The target, a bacterial MarR family transcriptional regulator: MTGEGGNDDFWLDGETKVAESPGDHGEETRLWLRLLTCSTLVETEVRRRLRDEFGFTLPRFDLLAQLERAHDGMVLGEISKRMMVSPGNLTALVERLVESGHVTRSPSTEDRRVQIVALTPYGRDAFRSMAERHGEWIGDFFGDLSTRDRQRLITALGKLKQSVRKALANRG

The starting design, an 82-residue minibinder: DILDLKGTPSDEQVLDFFEELMYMLSRGQVNPEEAAEAVRQLKEYIDKYHKGLNEVVEKQIKNFVKIMGKDNPEIKELFKKL

The site is mostly helical. The target's Glu43, Arg47 and Arg51 lie along one helix, Thr57 leads into Leu58, Pro59, Arg60 and Asp62, and a loop bearing Met84, Val85 and Ser86 precedes the helix of Asn89 and Arg96. The binder meets this surface mainly with its first helix. All structures and binding effects here are computed estimates that only experiments could confirm. Each mutant is compared with the parent sequence, meaning the best design so far.

When introduced into this binder, p.Glu20Gln/p.Met24Ala/p.Arg27Phe severely impairs predicted binding. In the parent's first helix, Glu20 forms a salt bridge with target Arg47 and a hydrogen bond to the target's Leu58 backbone, Met24 rests against Arg47, and Arg27 pairs with target Glu43. The mutant has no reliable placement. Removing both charges probably matters, but the replacements cannot be judged separately.

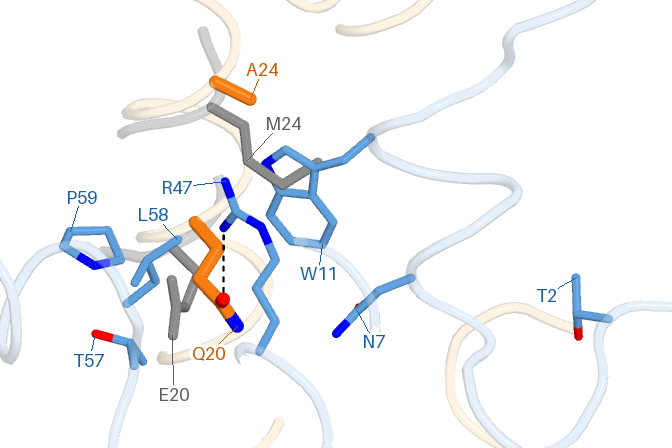
Replacements p.Glu20Gln/p.Met24Ala near target Arg47, Thr57 and Leu58, with old side chains gray, new ones orange and target residues blue. Dashes in these pictures mark polar contacts in a single prediction; some don't hold up in repeat predictions, and the text doesn't count them.

For p.Glu12Ser/p.Glu20Tyr/p.Ile67Leu, the predicted consequence is a large loss in complex formation. Neither serine nor tyrosine can reproduce the glutamates' salt bridges to target Arg96 and Arg47, while Ile67, in the third helix, only grazes target Asn89. No trustworthy pose emerges, so blaming the lost charges is an inference.

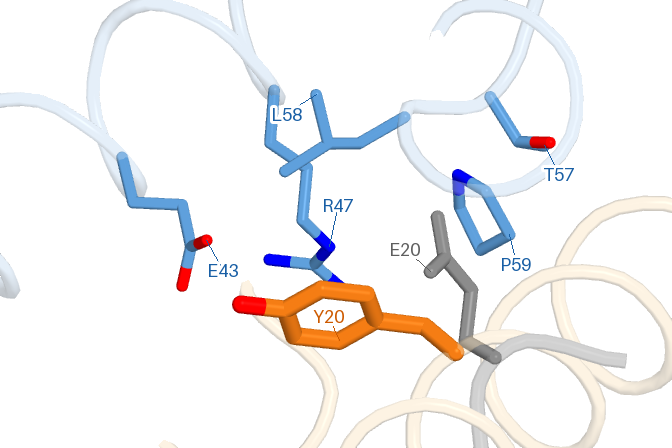
Replacement p.Glu20Tyr with target Glu43, Arg47 and Thr57.

If p.Phe17Val/p.Glu19Pro/p.Val30Phe is introduced, binding is expected to weaken sharply. Phe17 and Val30 make no lasting target contact, but Glu19 hydrogen-bonds to target Thr57 and pairs with target Arg60 and Arg96. Proline offers none of this and tends to break helices, which may explain why the mutant cannot be placed with confidence.

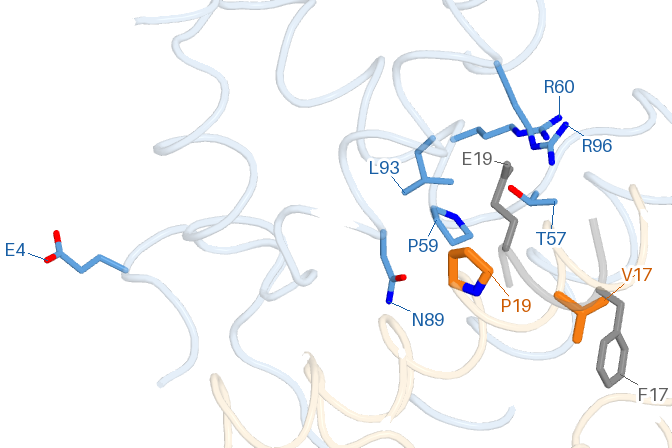
Replacements p.Phe17Val/p.Glu19Pro with target Thr57, Arg60 and Arg96.

Carrying p.Asp16Asn/p.Glu20Tyr/p.Ser26Val, the modelled complex appears far less stable than the parent's. Asp16 normally pairs with target Arg60 and Arg96, and Ser26 hydrogen-bonds to the target's Met84 backbone. The mutant, whose pose is uncertain, removes that hydroxyl and two acids, plausibly leaving the target's arginines short of partners.

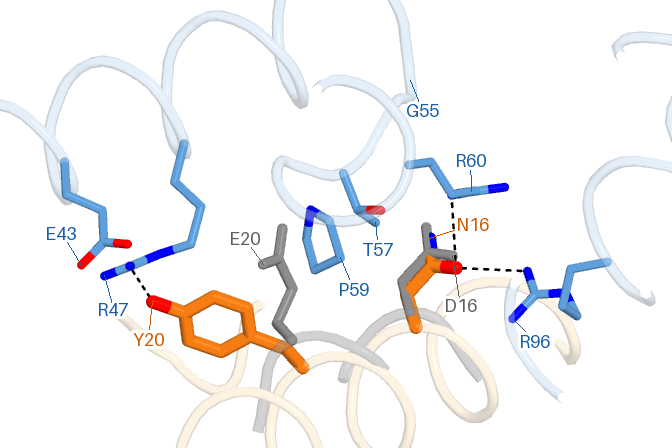
Replacements p.Asp16Asn/p.Glu20Tyr with target Arg47, Arg60 and Arg96.

Grafting p.Glu12Met/p.Phe17Gly onto the parent loosens its predicted grip. Met12 only brushes target Arg96, where glutamate made a salt bridge. Position 17 still has no steady target contact, though glycine could destabilize the helix. The binder shifts, trading its N-terminal backbone hydrogen bonds to target Arg51 for an Asp4 salt bridge and bringing its Phe64 against target Ala92 and Arg96, apparently without full compensation.

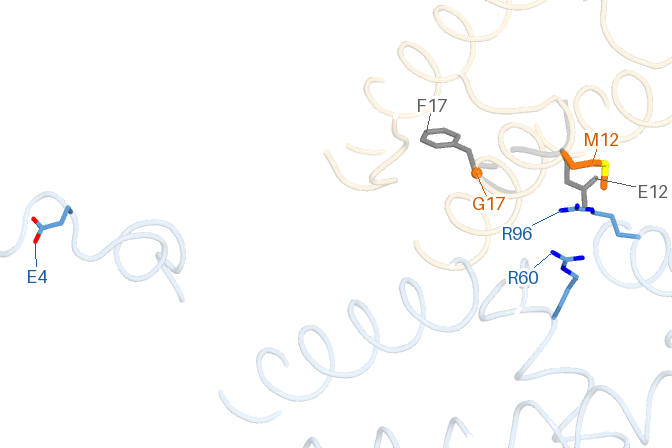
Replacements p.Glu12Met/p.Phe17Gly with target Arg60 and Arg96.

Introducing p.Tyr23Pro/p.Ser26Glu greatly impairs predicted binding. Tyr23 nestles among target Leu58, Pro59, Met83 and Val85 and hydrogen-bonds to target Asp62, whereas proline keeps only the Pro59 and Val85 contacts. Glu26 gains hydrogen bonds to target Ser86 and Asn89, but the pose moves and binder Arg27 loses its salt bridge. The missing ring and a disturbed helix probably outweigh the gains.

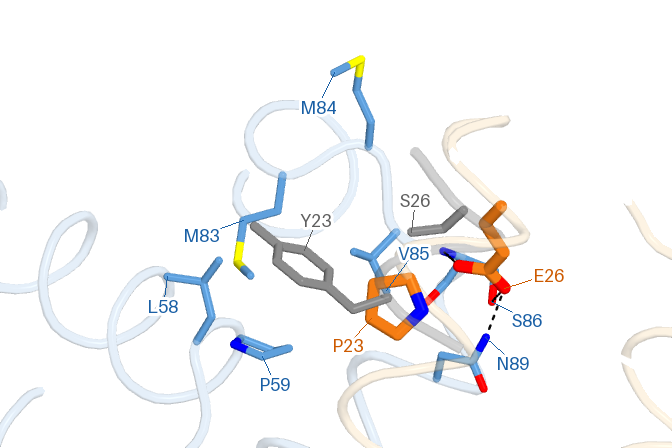
Replacements p.Tyr23Pro/p.Ser26Glu with target Pro59, Val85, Ser86 and Asn89.

The computed effect of p.Glu20Lys/p.Val30Ala on complex formation is a heavy loss. No dependable pose is found. Val30 sits in a loop without steady target contact, so the likelier cause is lysine, which puts a positive charge where the parent pairs with target Arg47.

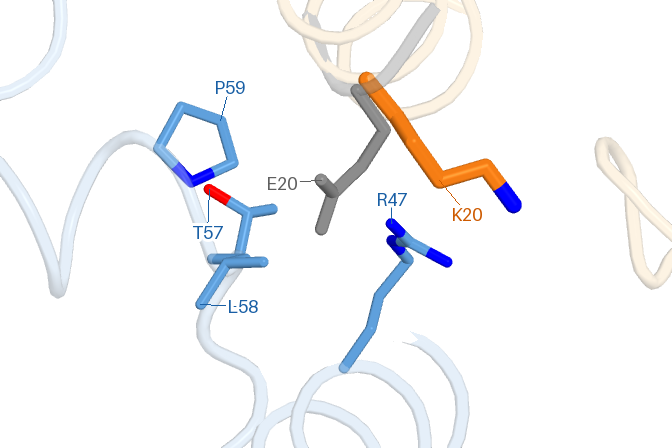
Replacement p.Glu20Lys with target Arg47, Thr57 and Leu58.

If the binder receives p.Asp1Glu/p.Glu20Asp/p.Val30Lys, binding is predicted to weaken greatly. Asp20 retains the salt bridge to target Arg47 but loses the hydrogen bond to the target's Leu58 backbone, suggesting that reach matters as well as charge. The pose also shifts, Glu1 gives up the backbone bond to target Arg51, and Lys30 finds no partner, so the shorter acid may not be solely responsible.

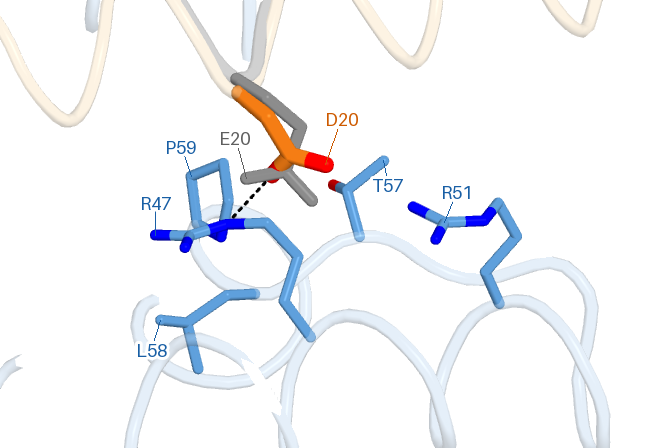
Replacement p.Glu20Asp with target Arg47, Arg51 and Leu58.

With p.Leu3Met/p.Leu15Ile/p.Glu20Leu, the modelled complex looks much less stable than the parent's. Ile15 lies against target Arg96 as leucine did, and Met3 loses only a glancing contact with target Arg51. Leu20 still touches target Arg47 but can form neither the salt bridge nor the hydrogen bond, the likeliest cause. The binder moves, and its Met24 leaves Arg47.

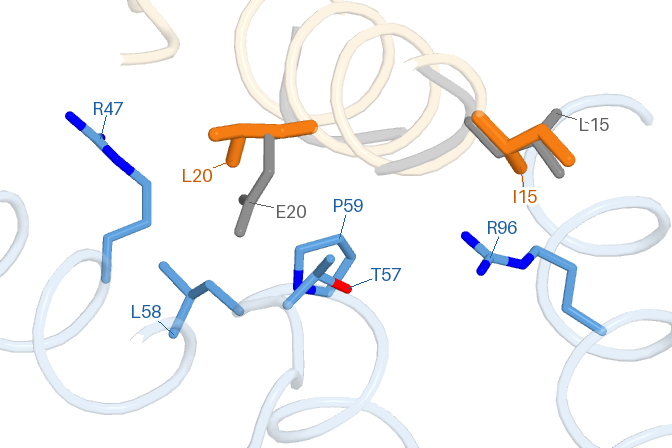
Replacements p.Leu15Ile/p.Glu20Leu with target Arg47, Leu58 and Arg96.

Grafting p.Leu3Ala/p.Asp4Ser onto the parent leaves its predicted grip about the same. Both original residues, in the N-terminal loop, only skim target Arg51. Ser4 now rests against it, Ala3 makes no steady contact, and the backbone hydrogen bonds from binder Asp1 and Ile2 disappear. Those bonds seem to contribute little, and the parent is retained.

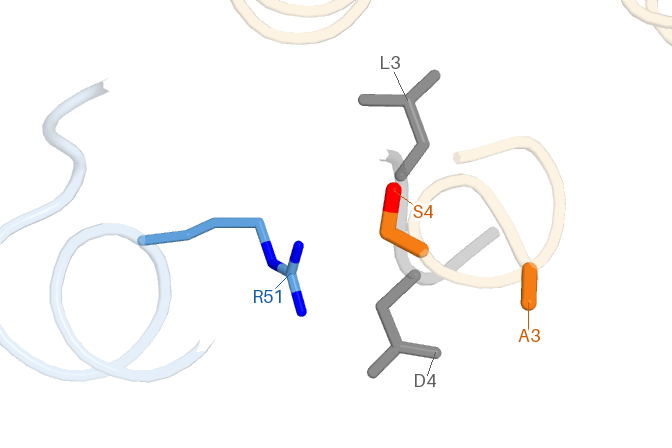
Replacements p.Leu3Ala/p.Asp4Ser with target Arg51.

When introduced, p.Asp1Phe/p.Glu19Ile badly impairs predicted binding. The mutant has no convincing pose. Since Asp1's bond to target Arg51 appears dispensable, suspicion falls on position 19. Like proline, isoleucine cannot pair with target Arg60 and Arg96, so the missing carboxylate could explain both results.

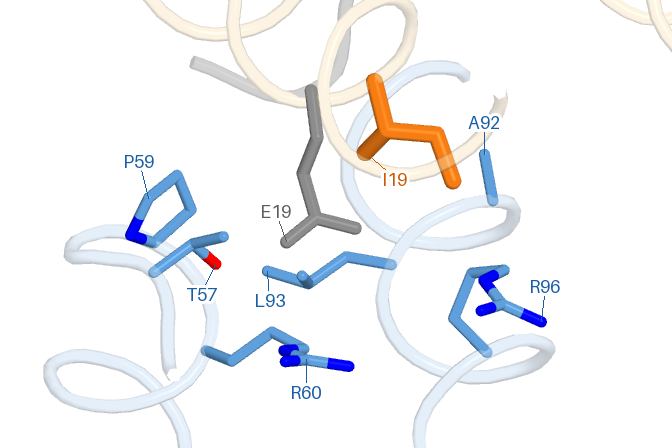
Replacement p.Glu19Ile with target Thr57, Arg60 and Arg96.

For p.Leu15Ile/p.Gln29Arg, the predicted consequence is a gain in complex formation. In the loop after the first helix, Gln29 hydrogen-bonded to target Glu43. Arginine makes a salt bridge there and also hydrogen-bonds to target Ser39 and Thr40, while binder Arg27 no longer sits close to the like-charged target Arg47. Ile15 keeps leucine's contact with target Arg96, so Arg29 is the probable, though not isolated, source of the gain. This mutant becomes the parent sequence.

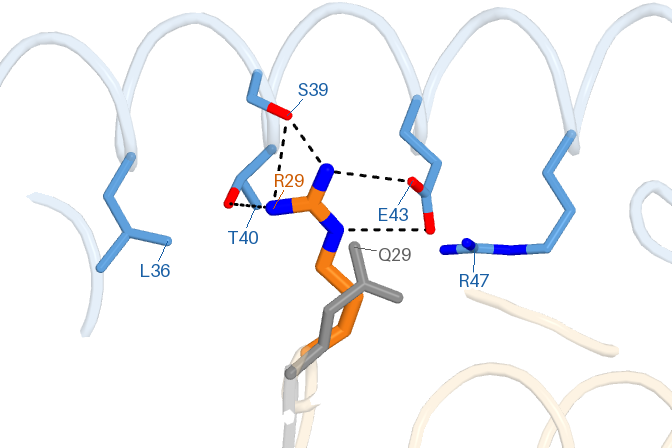
Replacement p.Gln29Arg with target Ser39, Thr40 and Glu43.

If p.Ile2Pro/p.Leu5Val/p.Ser26Asp is added, binding is expected to improve. In the current parent, Ser26 touches target Val85 and hydrogen-bonds to target Asn89. Aspartate keeps both and adds hydrogen bonds to the side chain and backbone of target Ser86, whose donors suit a carboxylate. Binder Met22 and Met68 also gain contacts with Asn89. Positions 2 and 5 have no steady target contact before or after, which points to Asp26 without proving it. All three replacements pass into the parent sequence.

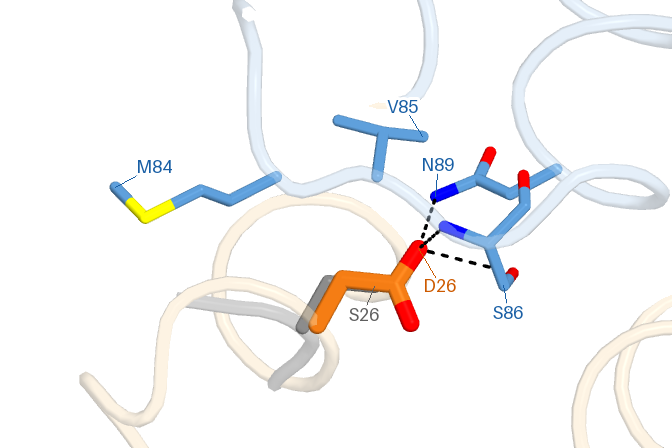
Replacement p.Ser26Asp with target Val85, Ser86 and Asn89.

Carrying p.Glu20Asn/p.Met22Asn/p.Met68Arg, the computed complex appears far less stable than the parent's. Asn20 stays beside target Arg47 and Thr57 but loses the salt bridge and the bond to the target's Leu58 backbone. Asn22 loses its backbone hydrogen bond to target Asn89, Arg68 scarcely reaches that residue, and binder Ile67 comes away from target Gly88 and Asn89. Losses in both regions probably contribute.

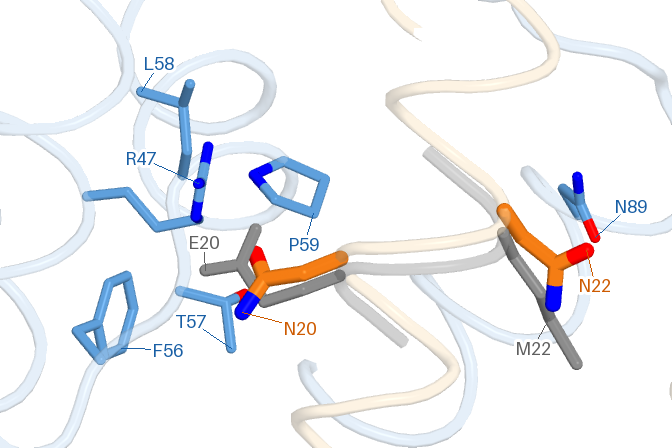
Replacements p.Glu20Asn/p.Met22Asn with target Arg47, Thr57 and Asn89.

Grafting p.Asp4Trp/p.Arg27Met/p.Arg29Tyr onto the parent greatly loosens its predicted grip. Both arginines paired with target Glu43. Tyr29 still touches it and hydrogen-bonds to target Ser39, but Met27 only grazes target Met83 and Met84. Trp4 also forfeits the salt bridge that Asp4 makes with target Arg51 in this parent. The pose shifts, and packing seems a poor substitute for the charge pairs.

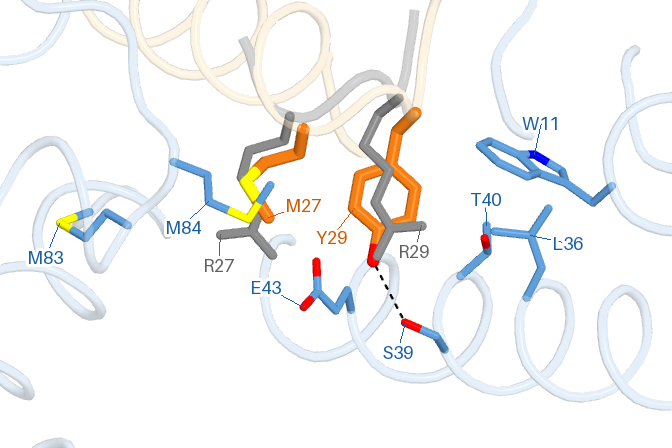
Replacements p.Arg27Met/p.Arg29Tyr with target Ser39, Glu43, Met83 and Met84.

Once introduced, p.Leu3Thr/p.Arg29Asn/p.Ile67Pro strongly impairs predicted binding. Short, neutral Asn29 hardly reaches target Glu43 and loses the bond to target Ser39. Pro67 abandons target Gly88 and Asn89 and may distort the third helix, while Thr3 gives up only a faint contact. The binder shifts, parting its Asp4 from target Arg51 and its Met68 from Asn89. Either Asn29 or Pro67 could drive the loss.

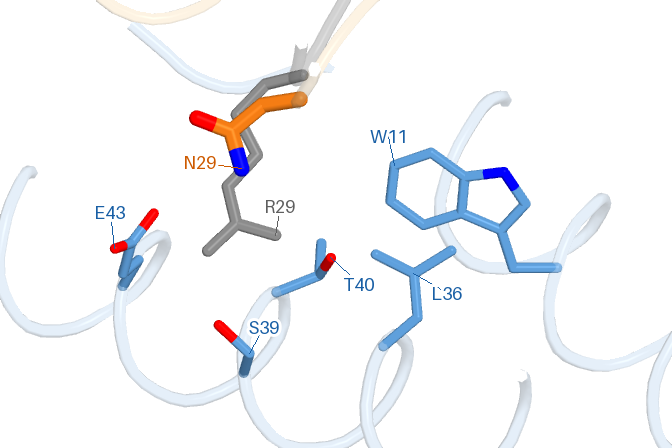
Replacement p.Arg29Asn with target Ser39, Thr40 and Glu43.

The best design overall carries p.Ile2Pro/p.Leu5Val/p.Leu15Ile/p.Ser26Asp/p.Gln29Arg. It is predicted to bind far better than the starting design, with a confidently modelled interface.

Its sequence: DPLDVKGTPSDEQVIDFFEELMYMLDRGRVNPEEAAEAVRQLKEYIDKYHKGLNEVVEKQIKNFVKIMGKDNPEIKELFKKL

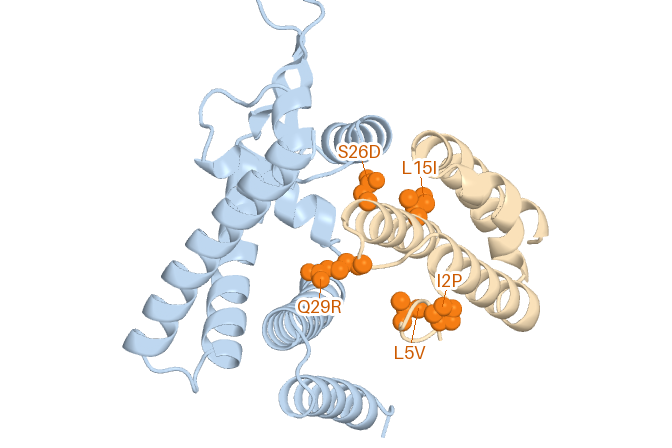
The whole final complex, with the target pale blue, the binder pale orange and side chains that differ from the start as orange spheres.

For this target, the predictions favor a helix with an acidic face, although every mutant combines replacements and each position's role is inferred. Binder Glu12, Asp16 and Glu19 meet target Arg96, and the latter two also meet target Arg60. Position 20 appears to need glutamate, which reaches both target Arg47 and the Leu58 backbone; every mutant replacing it, even with aspartate, fares far worse.

Further along, the models favor tyrosine at binder position 23 for the hydrophobic patch beside target Asp62, aspartate at 26 for target Ser86 and Asn89, and arginines at 27 and 29 for target Glu43. Nonpolar side chains at binder positions 22, 67 and 68 pack around target Asn89, and the N-terminal loop seems comparatively tolerant. The predictions argue against neutralizing or reversing the paired charges, shortening Glu20, and placing proline or glycine within the contacting helices.